The target is a bacterial histone family DNA-binding protein.

Target sequence: MNKTQFIRELQRELGNDVTSRQAEHALNAVLETIARAVRRRSLVKFRGFGTFRVKRRRARIVRHPENGGRLLVHESKTMKFRPSSLLWKE

Starting minibinder: SDDKFKKKIKKAAANLIDAEEEEDEEEEEEEEEESEEELEKYREIARKILRFVFRKLSVEDLAKFLKLS

A model of the two together, with the target as the first chain:
Amino acid sequence: MNKTQFIRELQRELGNDVTSRQAEHALNAVLETIARAVRRRSLVKFRGFGTFRVKRRRARIVRHPENGGRLLVHESKTMKFRPSSLLWKE
Amino acid sequence: SDDKFKKKIKKAAANLIDAEEEEDEEEEEEEEEESEEELEKYREIARKILRFVFRKLSVEDLAKFLKLS
């Protein structure tokens, strides 16, 4: 699903008084809020929706198996979302 | 413009999560005084968006949108 189609579906969900442009701006605002929260904390709870957990793996240097040189394994992140049972209770 | 709309949605969404310590001072005092009806309207829009996002997007898609993957 591309972003344009997702916004069109969101506009339909929000109702007739919301333009496509407003739906996009509202979506971006919500996504930015989520991103800010999860960058600052490893655990973020949205009451009634669920909990995000972000796990970071450290960057480290290991030996290259072919020539014994150094190889940087860069930092990575894994995000898990545990939905609340209330997410669908409407 | 849509700047006020976006800011009000952002504020409403932030109220639905664990508050960050950083009191970004909500922004501004020149924010107009809103009626309880208007505040609830933005809160409901934010709830609908959060519900839509969390129901429709997988964890992988959400991570991509958030640039966390």

All structures and binding effects here are model predictions, and experiments might show something different.

## Round 1: Positions 5 and 54

Here is the prediction for F5N with F54N: binding is sharply down. In the parent, Phe5 rests on the target's Gln22 and Ala26, while Phe54 sits in a hydrophobic target pocket that includes Phe46, Phe49 and Phe81. Small, polar asparagine probably replaces neither ring well, and the variant cannot be placed reliably. The starting design remains the parent.

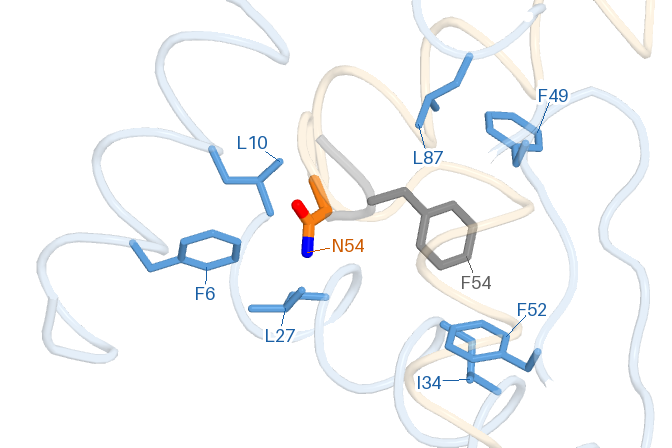
F54N laid onto the parent's pose near target Phe49, Phe52 and Leu87, with the old side chain gray, the new one orange and target residues blue. These views use one predicted model apiece and draw its polar contacts as dashes; some don't hold up in repeat predictions, and the text doesn't count them.

## Round 2: Positions 20 and 66

The E20Y, L66V variant's predicted grip is no tighter or looser than before. Tyr20 trades a salt bridge with target Arg41 for packing against target Leu43. The shorter Val66 no longer reaches target Met79, but the binder's Leu68 picks up that contact, perhaps compensating. Neither replacement is kept.

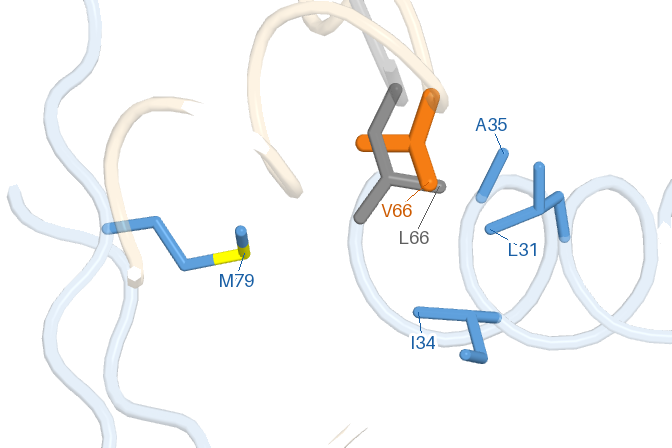
L66V beside target Leu31, Ile34, Ala35 and Met79.

## Round 3: Positions 21, 52 and 53

Together, E21P, F52M and V53L are predicted to enhance affinity. In the binder's second helix, Met52 keeps the old ring's contacts, and the longer Leu53 reaches beyond target Phe6 to Leu31, plausibly filling hydrophobic space. Position 21 makes no lasting contact before or after. All three replacements carry forward.

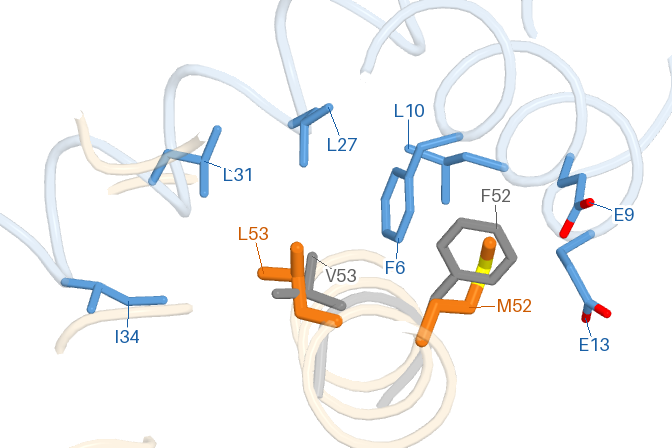
F52M and V53L near target Phe6, Leu10 and Leu31.

## Round 4: Positions 48, 55, 61 and 65

After K48M, R55F, D61R and F65Y, the binder is predicted to bind more loosely. Phe55 cannot make arginine's hydrogen bond to the backbone of target Leu87. Tyr65 only grazes a target patch where phenylalanine nestled against Phe6 and Leu31, perhaps because its hydroxyl fits poorly. Met48 and Arg61 gain contacts, apparently too little to compensate, and the parent stays.

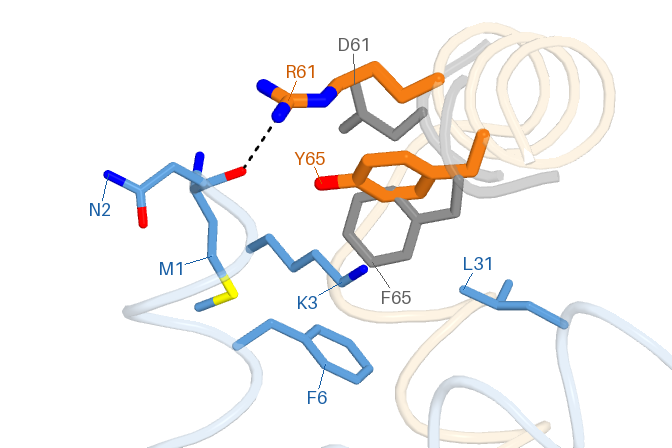
F65Y and D61R near target Met1, Phe6 and Leu31.

## Round 5: Positions 18, 20 and 50

Judged against the parent, the D18E, E20L, L50M variant's modelled hold is firmer. In the binder's loop, Glu18 keeps the backbone hydrogen bond with target Lys45, and its extra length allows a salt bridge with target Arg47. Leu20 finds target Ala37, while Met50 retains leucine's hydrophobic partners. The loop contacts may explain the gain, and this variant becomes the parent.

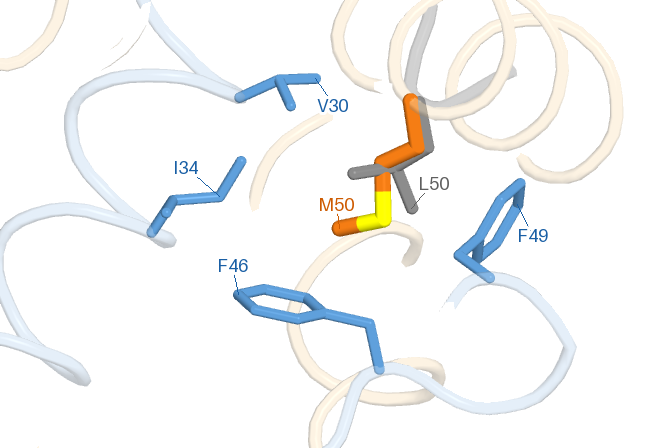
L50M among target Val30, Ile34, Phe46 and Phe49.

## Round 6: Positions 18, 54 and 57

The E18W, F54S, L57M variant is expected to bind far less tightly than the parent. Trp18 gives up the salt bridge with target Arg47, Ser54 loses target Phe46 and Leu87, and Met57 loses target Met1. As in round 1, a small polar residue at 54 probably leaves the pocket underfilled. Nothing is kept.

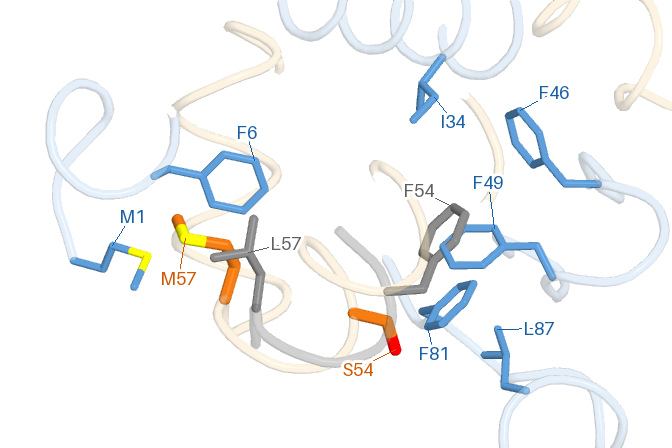
F54S and L57M near target Phe6, Phe46, Phe49 and Phe81.

## Round 7: Positions 17, 19 and 45

For I17L, A19E and I45V, the computed call is that binding falls steeply. Leu17 and Val45 keep their predecessors' partners, but Glu19 loses alanine's backbone hydrogen bond to target Arg41. The binder's Met50 also slips off target Ile34. These modest shifts hardly explain so large a drop. The parent is unchanged.

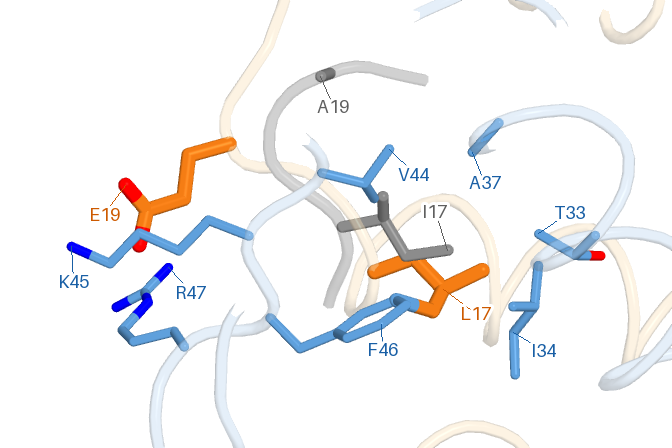
I17L and A19E near target Thr33, Ile34 and Phe46.

## Round 8: Positions 18, 23, 51 and 68

With E18M, E23D, R51K and L68Y, the predicted grip is looser than before. Neutral Met18 and shorter Asp23 lose the salt bridges to target Arg47 and Arg36, which may be the main cost. Tyr68 leaves target Val38 and Met79, and Lys51 hydrogen-bonds to the backbone of target Glu90. The set is dropped.

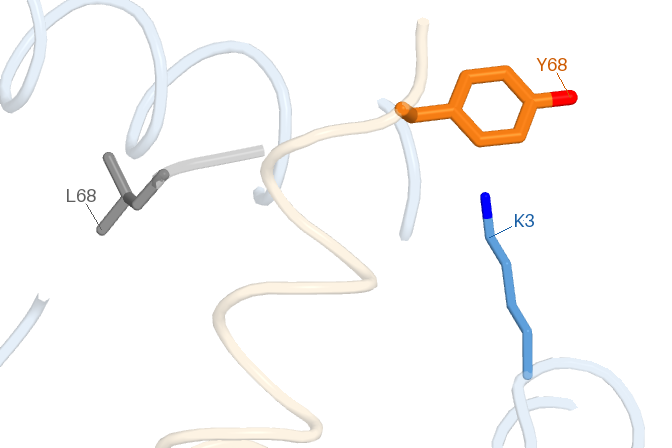
L68Y with target Lys3, the old binder laid onto the new pose.

## Round 9: Positions 48, 51, 63 and 68

The combination K48R, R51Q, A63N and L68Y is modelled as affinity-neutral. Arg48 adds a salt bridge with target Glu13, Gln51 moves from target Glu90 to Phe49, and Asn63 stays on target Met79. Tyr68 again gives up leucine's packing, so that loss seems tolerable or offset here. The parent stands.

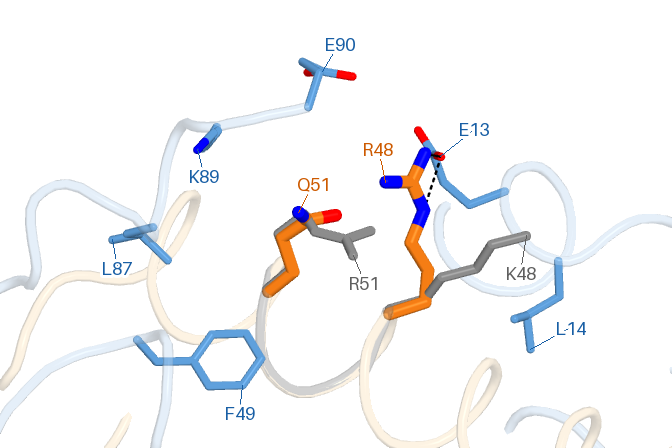
R51Q and K48R near target Glu13, Phe49 and Glu90.

## Round 10: Positions 6, 9, 20 and 49

After K6A, I9V, L20F and I49T, binding is expected to loosen. Ala6 cannot form lysine's salt bridge with target Glu32, and the smaller Thr49 loses target Ala26. Val9 keeps its partners, and Phe20 adds target Arg36. The lost charge pair is a plausible cause, though it is not tested alone. None carries forward.

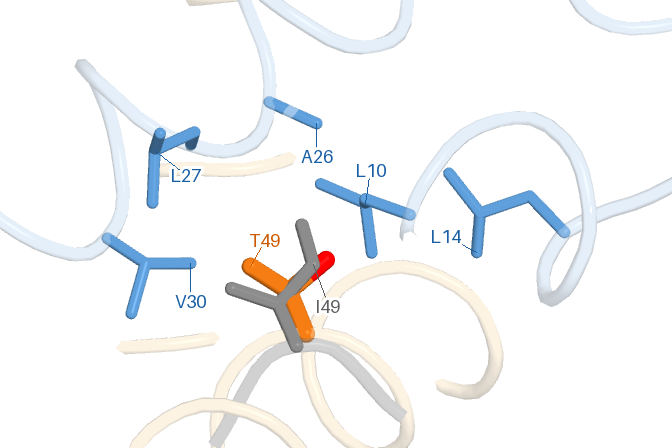
I49T near target Leu10, Ala26, Leu27 and Val30.

## Round 11: Positions 45, 51 and 66

Against the parent, the I45M, R51L, L66F variant's predicted hold is much looser. Met45 adds target Ala26, Leu51 moves from target Glu90 to Phe49, and Phe66 exchanges target Ala35 for Phe52. Since a similar move at 51 was tolerated in round 9, these contacts leave the drop unexplained. The parent stays.

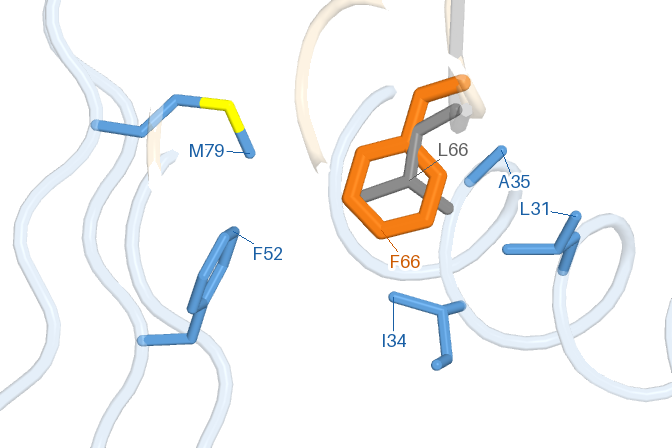
L66F near target Leu31, Ile34, Ala35 and Phe52.

## Round 12: Positions 8, 49, 61 and 65

The K8R, I49T, D61E, F65W variant is predicted to bind more tightly than the parent. Trp65's larger ring keeps phenylalanine's contacts and adds target Leu27, while the longer Glu61 hydrogen-bonds to the backbone of target Met1. These gains may outweigh the reduced packing of Thr49, which also appeared in round 10. Arg8 makes no lasting contact. All four enter the parent.

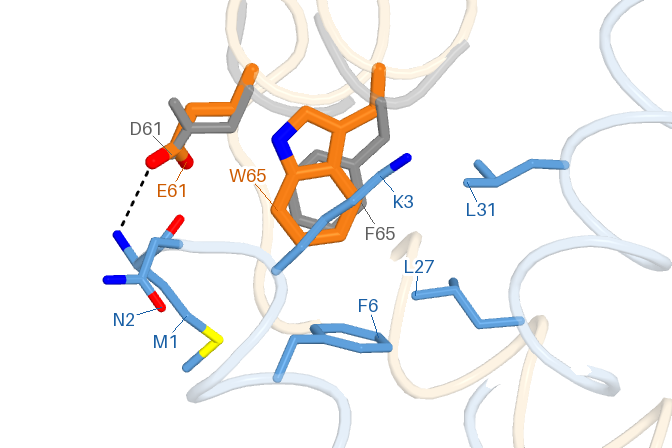
F65W and D61E near target Met1, Phe6, Leu27 and Leu31.

## Round 13: Positions 18, 23, 62 and 63

The prediction for E18T, E23R, L62Y and A63L is that binding is far down. Thr18 keeps its backbone hydrogen bond but stops packing on target Lys45 and Arg47. Arg23 replaces an acid that paired with target Arg36, and like charges probably suit this basic patch poorly. Tyr62 and Leu63 add no new partners. The variant is set aside.

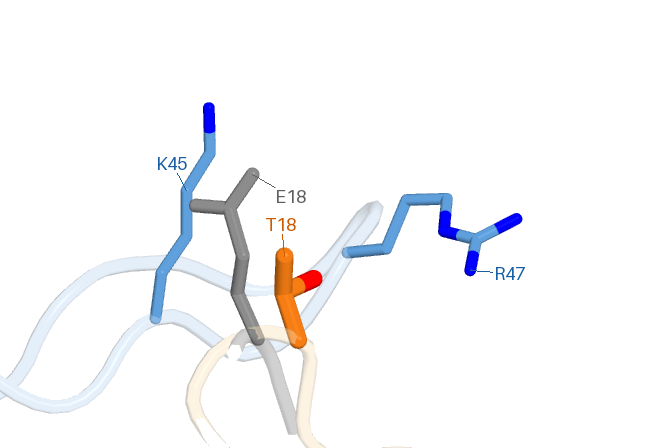
E18T beside target Lys45 and Arg47.

## Round 14: Positions 11, 19 and 20

The K11V, A19G, L20F variant's modelled grip is about what it was before. Position 11 has no steady target partner either way. Gly19 preserves the hydrogen bond to target Arg41, which uses the binder's backbone, and Phe20 again adds target Arg36, without evident benefit. The parent is retained.

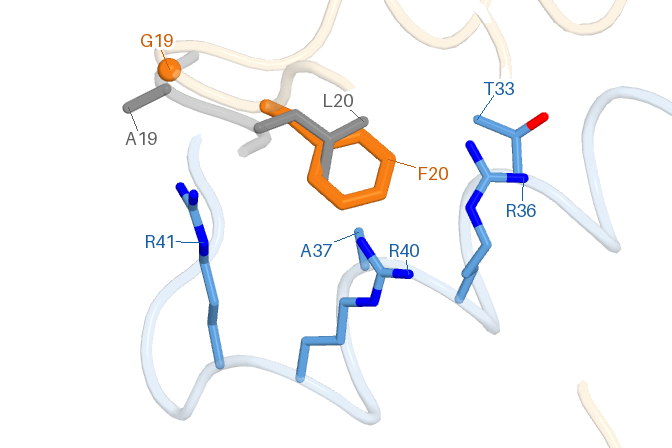
L20F and A19G near target Arg36, Ala37 and Arg41.

## Round 15: Positions 47 and 66

R47E with L66R is predicted to reduce affinity greatly. The binder's position 47 only brushes the target with either residue. Arg66, however, brings a charge into a hydrophobic patch and loses target Ile34, along with a backbone hydrogen bond to target Arg39. That makes it the likelier cause. Both are discarded.

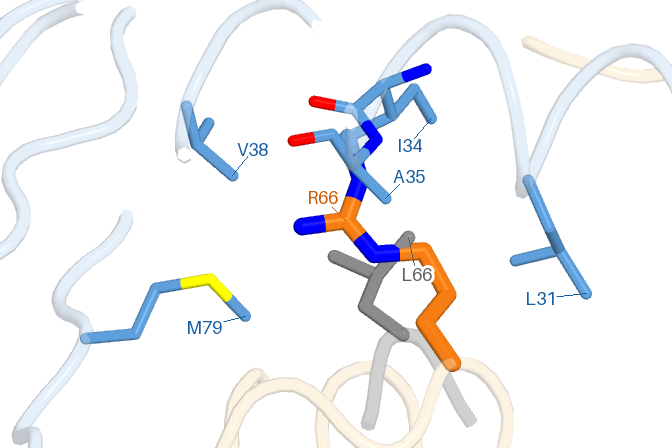
L66R near target Leu31, Ile34 and Ala35.

## Round 16: Positions 2 and 66

After D2W and L66F, the binder is expected to bind more tightly. Trp2 gives up a hydrogen bond to target His25 but spreads its ring across target Arg21, Gln22 and His25. Phe66 leaves target Ala35 and Arg39 for Val38 and Phe52. L66F also appeared in round 11, with different companions and another parent, so its own effect is uncertain. Both are kept.

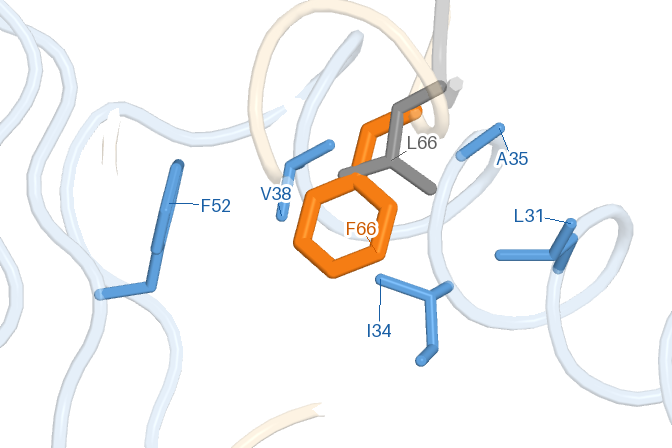
L66F near target Leu31, Ile34, Val38 and Phe52.

## Round 17: Positions 5, 9, 56 and 62

Compared with the parent, the F5E, I9T, K56R, L62E variant's computed hold is far looser. No dependable pose emerges. The parent's Phe5, Ile9 and Leu62 pack against target Ala26, Ala29 and Phe52 respectively, and polar or charged substitutes probably suit those surfaces badly. Arg56 at least retains the charge that paired with target Glu9. Nothing carries forward.

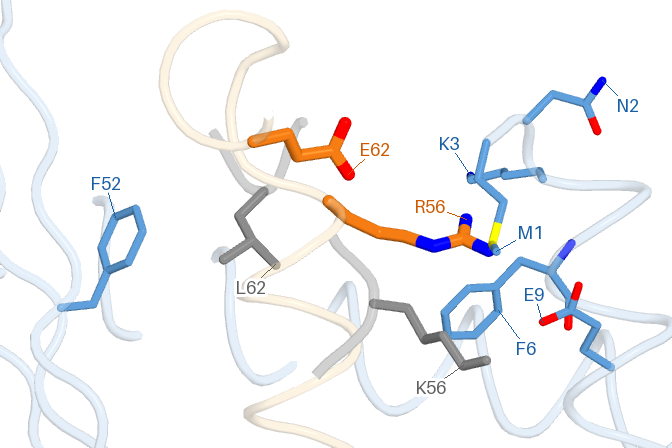
K56R and L62E laid onto the parent's pose near target Met1, Glu9 and Phe52.

## Round 18: Positions 23, 55 and 57

The E23A, R55H, L57I variant is predicted to bind much less tightly than the parent. Ala23 loses the salt bridge with target Arg36, and the shorter His55 hydrogen-bonds to the backbone of target Leu87 but no longer Trp88. Ile57 adds target Met1, yet the lost polar links seem to matter more. The parent stays.

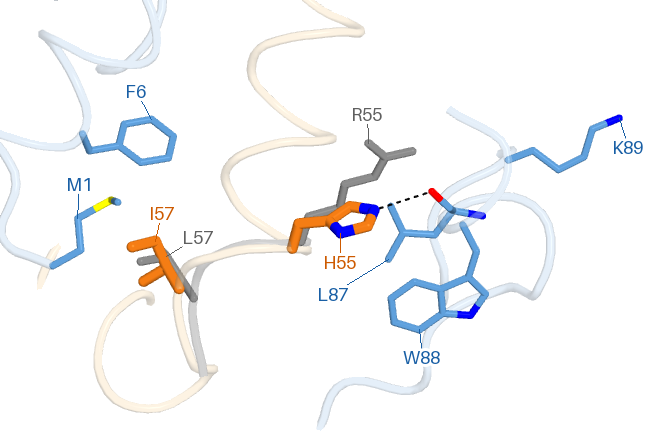
R55H and L57I near target Met1, Phe6, Leu87 and Trp88.

## What this target wants

The best design is the round 16 variant, which combines the replacements from rounds 3, 5, 12 and 16. It is predicted to bind far better than the start, with a confidently modelled interface.

Final sequence: SWDKFKKRIKKAAANLIEALPEEDEEEEEEEEEESEEELEKYREIARKTMRMLFRKLSVEELAKWFKLS

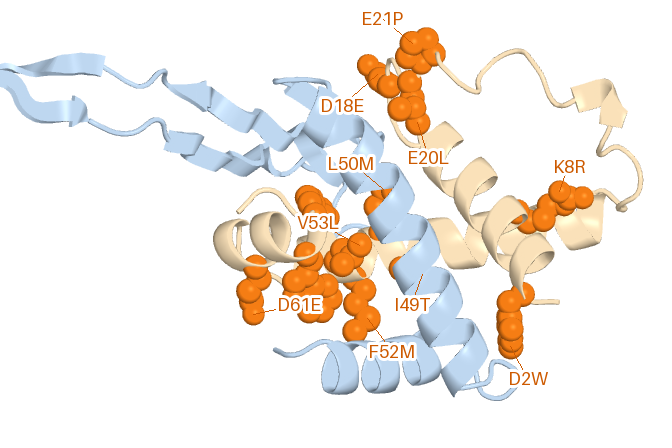
The final complex, with the target pale blue, the binder pale orange and side chains that differ from the start shown as orange spheres.

Every round changes several positions, so the lessons are inferences. The predictions favor a broad hydrophobic face on the binder: Phe54 and Met50 against the target's Phe46 and Phe49, Leu53 and Trp65 against its Phe6 and Leu31, and a nonpolar residue at 66 against its Ile34. Aromatic rings at binder positions 2 and 5 appear to suit the surface around target His25.

Around that face, the predictions favor long side chains that can reach polar partners. The binder's Glu18 and Glu23 meet target Arg47 and Arg36, its Glu61 reaches the backbone of target Met1, and its Arg55 reaches that of target Leu87 and Trp88. Binder positions 11 and 20 look more forgiving.

The predictions disfavor small polar residues at 54, polar or charged ones at 5, and arginine at 66. Every variant that gives up Glu18, Glu23 or Arg55 is also predicted to bind more weakly, so those side chains are best left in place.